Biochemist: The target is an antitoxin SocA-like Panacea domain-containing protein from unclassified Thermoproteota, possibly just one domain of it.

Target sequence: MARDADLSLLISTIYFSKGEIKGRKRLQKTVCILKYAHNIPFDFNFRPYFYGPYSEQLADAMNVLEAVGLVVEVEDPLPSGIIQYDYFLTKKGDKVAEDIVSKRVHDKNLLSTLKTAVAKISSLETSDLVVMAKSVIQ

Starting nanobody: QVQLVESGGGLVQAEGSLRLSCLVSGDTSNVIFIGWYRQAPGKQREFVARITHIGVIKYADSVRGRFTISKDNSKKTLYLQMGSLQPEDTAVYYCRLQLYDYYWGQGTQVTVSS

The predicted pose of the binder on its target:
């Protein structure tokens, strides 16, 4: 039950991010901030690490979304030579997200709160999100 | 299989304009995005612009406001309208189609003279 709600919230998060999240680090910090600063009811446990909070449960949930064809992880070679891994909703994932948002899988207030919070987070650099995530799990 | 064929490159004066085309053939089911990348001599290939399957467009900061990406699904063609061209825009321009795997075209040369 909580696992299904987590997957629905994750898909909605990516959907409100215009169907993509650039980087695994950005995903982790985004969901951490949504959970602790915006009271989005993710059931993921975040542990403090030197480079910011991390949840293995969130990583596993993303693997599930990939396995069922709702999300794809795409290699994004950066100018520095480092390979970043970006998440995109597939066409199937986009349709599932539209159904969730339009057909009341979650409370209307919750989805509105999520949409607004995602919009704020999306305007910030990943480095700012790392700082914020460290702050909110204290 | 998917094939991508770029055209429209050439020599153009600084401040000039050029329109690139990328003709797409083959199975494009499950496209994630299609876009343009470029590679100047001695440099790594860099992102220029892309359109996702839901129509979300992104540009590299260096081209924002000068380049416009678009597509015509009936002609299976991706376009890059390049304006206010500068010598630093000189590069081979490549079309990229992203599925779970990816495809590159052969590239088209763009040379901007000062």

How does this binder sit?

Structural biologist: Numbering each chain sequentially, CDR1's I32 and F33 lie against the target's V72, V74, F88 and T90. In CDR2, R50 pairs with target E20 and H53 reaches target L89, K91 and D94. CDR3's Q98 rests on target V74. All structures and binding effects here are computed, with no experimental test.

Biochemist: The first mutant combines V56L in CDR2 and Y100G in CDR3. V56 grazes target K18, while Y100 brushes target G69, V72 and T90. Keep or toss?

Structural biologist: Toss; predicted binding worsens, and the binder has no reliable placement. Losing the tyrosine ring may remove support, but the leucine could also be responsible.

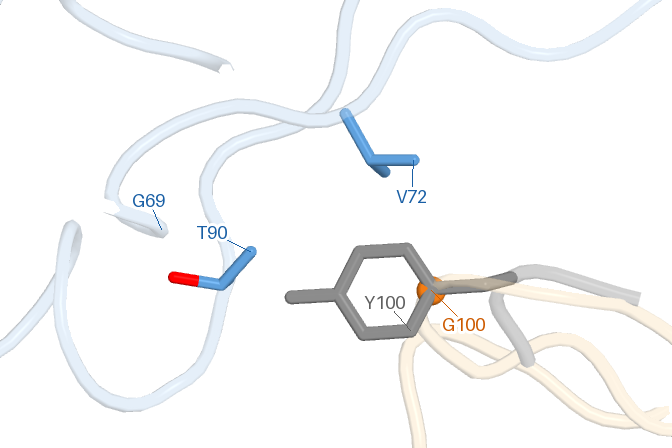
Y100G near target G69, V72 and T90, with the old side chain gray, the new orange and target residues blue. Throughout, dashed lines are the polar contacts of just the one model drawn; a bond that most other predictions lack is treated as absent in the text.

Biochemist: I32 packs against target V72, F88 and T90. Is binding worse or better with I32P?

Structural biologist: Far worse, by prediction, with no trustworthy pose. Proline probably covers that largely nonpolar patch poorly and may distort CDR1.

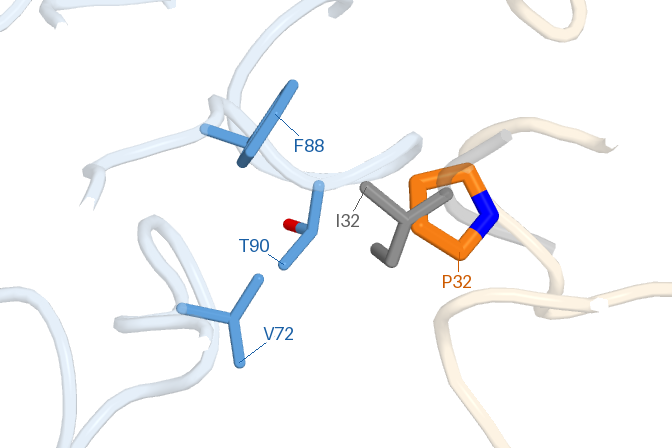
I32P laid onto the earlier pose, with target V72, F88 and T90.

Biochemist: R50 forms a salt bridge with target E20 and leans on F88. How does R50H alter recognition?

Structural biologist: Predicted recognition is about unchanged, so R50 stays. Histidine hydrogen-bonds to E20 and still meets F88, apparently an adequate substitute. Binder Q44 and R96 gain contacts with target G81 and the E75 backbone, respectively.

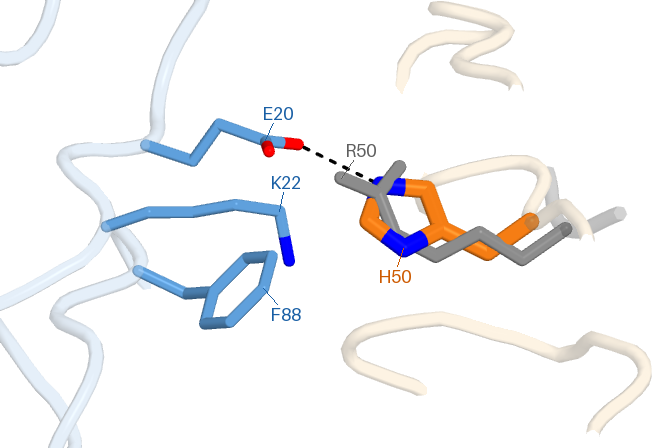
R50H with target E20, K22 and F88.

Biochemist: Judge I32F with I54T. I32 sits on the same target patch, and CDR2's I54 skims target K18 and D94. Does binding drop?

Structural biologist: Yes, it drops sharply in the prediction, and the placement becomes uncertain. Phenylalanine may be too bulky for that patch, though threonine's effect cannot be separated out.

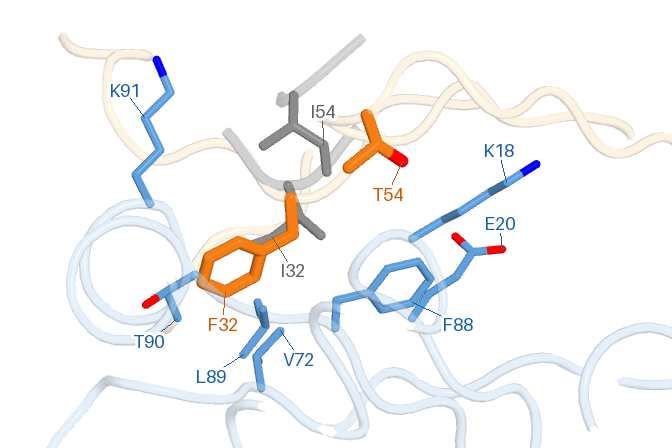
I32F and I54T with target residues including K18, V72, F88 and T90.

Biochemist: Following I54L alone, at that light contact with target K18 and D94, how does the binder compare?

Structural biologist: It is predicted to bind better and becomes the incumbent. L54 packs against D94, on a target helix. Moving the branch farther from the backbone presumably improves the fit.

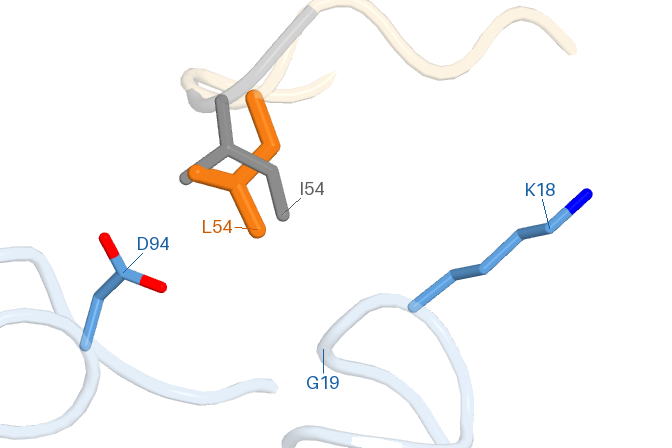
I54L with target K18, G19 and D94.

Biochemist: What about H53F with K58R, both in CDR2? H53 hydrogen-bonds to the target's L89 backbone and rests on K91; K58 just reaches target K22. Worth it?

Structural biologist: Probably, yes. A gain is predicted, and both edits carry forward. F53 gives up the hydrogen bond but spreads across target L89, T90, K91 and D94. R58 forms a salt bridge with target E20 and lies against K22. Either the broader packing or the charge pair could account for it.

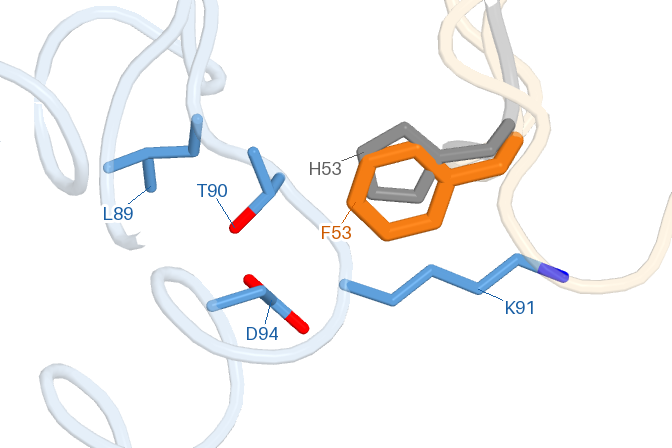
H53F with target L89, T90, K91 and D94.

Biochemist: Now F33V with R50G. F33 covers target V74 and F88, and R50 engages target E20 and F88. Keep or toss?

Structural biologist: Toss; modelled binding worsens greatly, with no dependable pose. Shrinking both side chains likely uncovers F88, and glycine cannot replace the salt bridge.

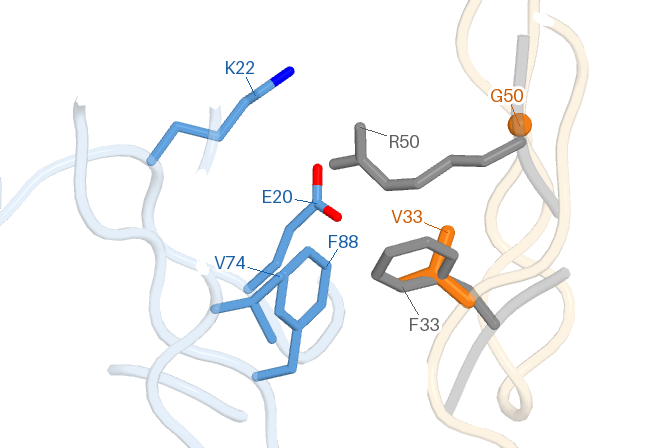
F33V and R50G with target E20, K22, V74 and F88.

Biochemist: CDR3's Y102 has no steady contact with the target. Is binding worse or better with Y102P?

Structural biologist: Better, in the model, so it joins the incumbent. Proline makes no steady contact either, but binder Y37 now hydrogen-bonds to target D76, and binder R96 to the target's E75 backbone. The effect looks indirect, perhaps through reshaping CDR3.

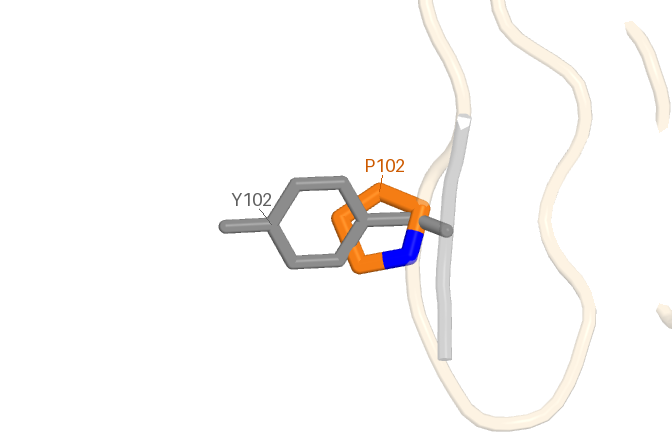
Y102P, with no target residue close enough to draw.

Biochemist: F53 lies across target L89, T90, K91 and D94, and Q98 on target V74. How does F53E with Q98R alter recognition?

Structural biologist: Predicted recognition worsens greatly, and no convincing pose emerges. Glutamate would put negative charge near D94, and arginine a charge against nonpolar V74. Either could be costly.

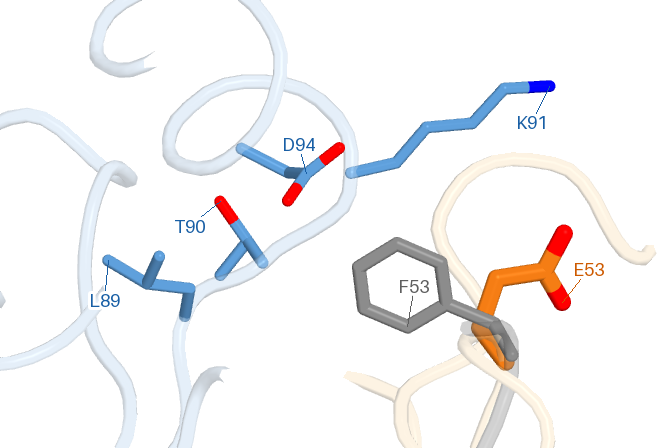
F53E with target L89, T90, K91 and D94.

Biochemist: Judge T28S in CDR1, where threonine only brushes target K91. Does binding drop?

Structural biologist: No, it is expected to hold about steady, and the incumbent stands. Serine makes no lasting contact, suggesting the original touch matters little.

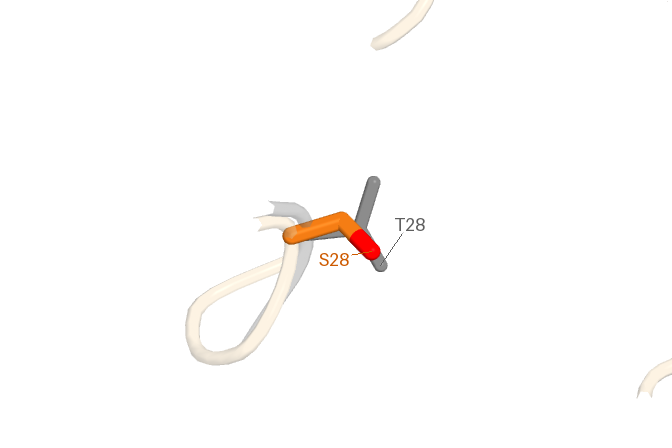
T28S, with no target residue close enough to draw.

Biochemist: Also in CDR1, S29's backbone hydrogen-bonds to target K91, which V31 grazes. Following S29F with V31Q, how does the binder compare?

Structural biologist: It is predicted to bind worse than the incumbent. Q31 packs on K91, but F29 has no steady contact and binder F53 slips off target L89. Those losses may outweigh the gain.

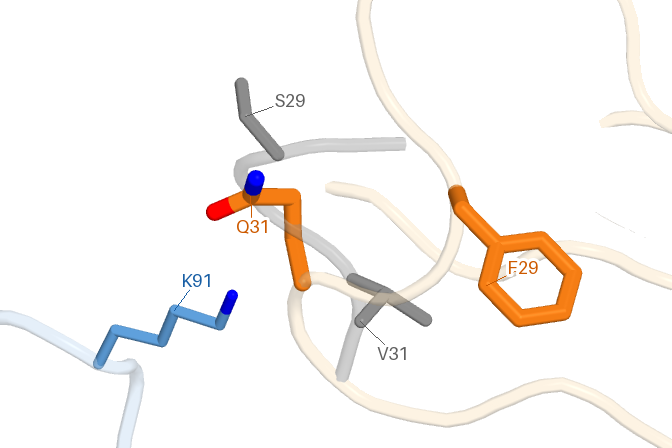
S29F and V31Q with target K91.

Biochemist: In the incumbent, L54 lightly touches target K18, G19 and D94. Is L54D worth it?

Structural biologist: Probably not; binding is predicted to fall steeply. The aspartate sits near D94, where like charges should repel. Binder F53 also loses target L89, although binder Y37 picks up target P77.

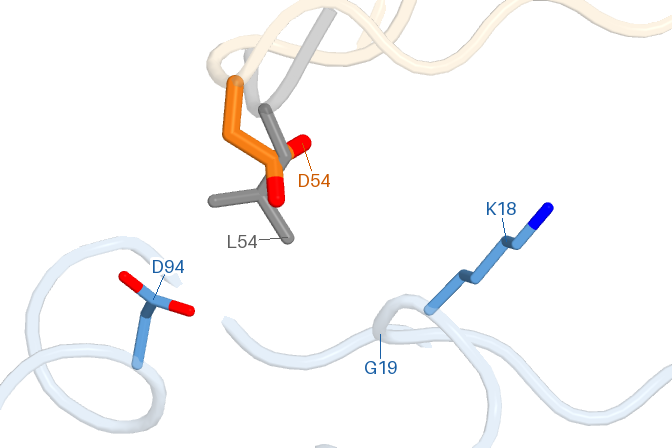
L54D with target K18, G19 and D94.

Biochemist: Next is S29T with F53I. S29 has its backbone bond to target K91, and F53 spans target L89 through K91, plus D94. Keep or toss?

Structural biologist: Toss; computed binding is much worse. T29 loses the bond and I53 merely grazes L89, though binder L54 settles against D94. Isoleucine probably cannot replace the ring's broad face, but both edits shed contacts.

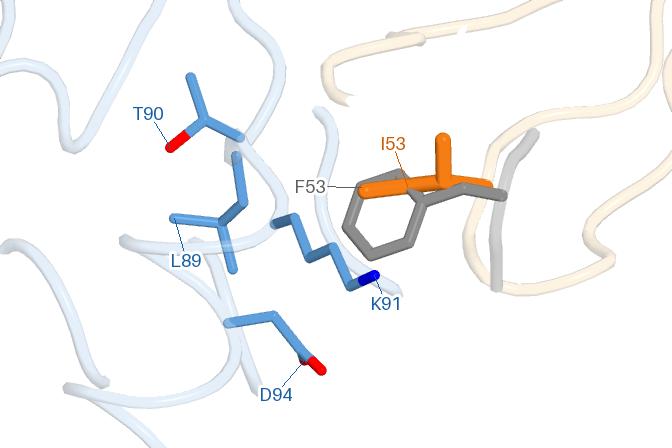
F53I with target L89, T90, K91 and D94.

Biochemist: Is binding worse or better with S29Y and R96Q? S29 bonds to target K91, while CDR3's R96 bonds to the target's E75 backbone and forms a salt bridge with D76.

Structural biologist: Worse, as predicted. Y29 retains the backbone bond, but Q96 has no steady contact and binder Y37 lets go of D76. That points toward the lost arginine without isolating it.

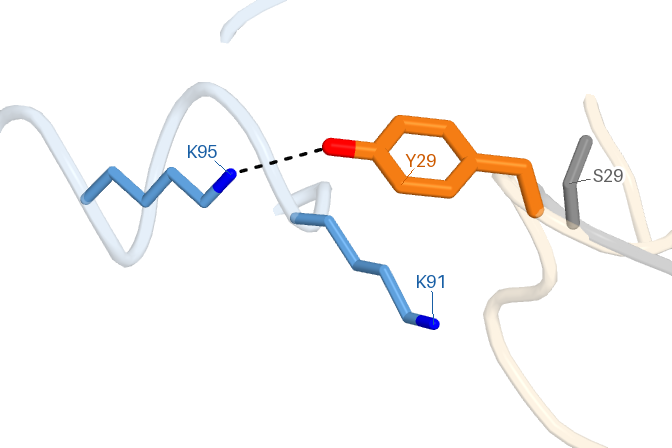
S29Y with target K91 and K95.

Biochemist: R50 and R58 both form salt bridges with target E20. R50 also rests on target F88, and R58 on the similarly charged target K22. How does R50K with R58E alter recognition?

Structural biologist: Predicted recognition improves, giving a new incumbent. K50 keeps E20 and F88, while E58 pairs with K22. One charge of each sign plausibly complements these two target strand residues better than two arginines. Like charges remain close, K50 to K22 and E58 to E20, and binder Y37 and T52 lose target D76 and F88, respectively.

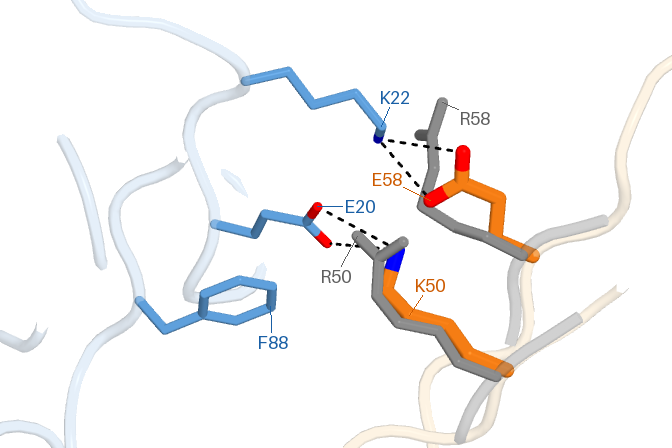
R50K and R58E with target E20, K22 and F88.

Biochemist: Judge F33S with E58W. F33 lies on target V74 and F88, and E58 pairs with target K22 near E20. Does binding drop?

Structural biologist: Yes, predicted binding drops heavily, leaving no credible pose. Removing both a packing ring and a salt bridge is the likely cause, in unknown proportions.

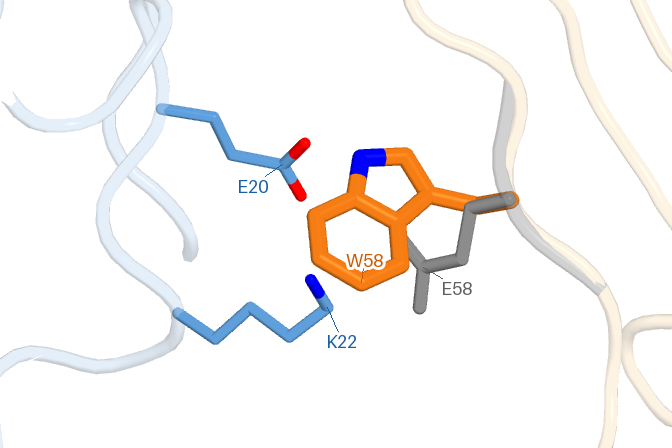
E58W laid onto the earlier pose, with target E20 and K22.

Biochemist: Which design comes out best overall?

Structural biologist: The one carrying R50K, H53F, I54L, K58E and Y102P. It is predicted to bind far better than the start, with a confidently modelled interface.

Final sequence: QVQLVESGGGLVQAEGSLRLSCLVSGDTSNVIFIGWYRQAPGKQREFVAKITFLGVIEYADSVRGRFTISKDNSKKTLYLQMGSLQPEDTAVYYCRLQLYDPYWGQGTQVTVSS

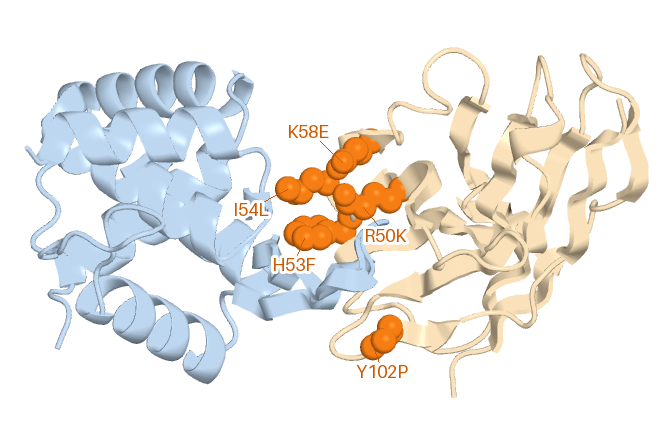
The whole final complex, target pale blue and binder pale orange, with side chains that differ from the start as orange spheres.

Biochemist: So what does this target want from a binder?

Structural biologist: The predictions favor nonpolar cover for target V72, V74 and F88, supplied by binder I32 and F33, with Q98 and Y100 alongside. Near the target's K91 and D94 helix, they favor an aromatic ring at binder position 53 and leucine at 54. Target E20 and K22 suit a positive side chain at binder position 50 and a negative one at 58. Binder S29 and R96 add hydrogen bonds to target K91 and E75, and proline at 102 seems to help indirectly.

They argue against proline at binder position 32 and aspartate at 54. Shrinking F33 or Y100, enlarging I32, and replacing F53 or R96 also look unfavorable, though those warnings all rest on paired edits.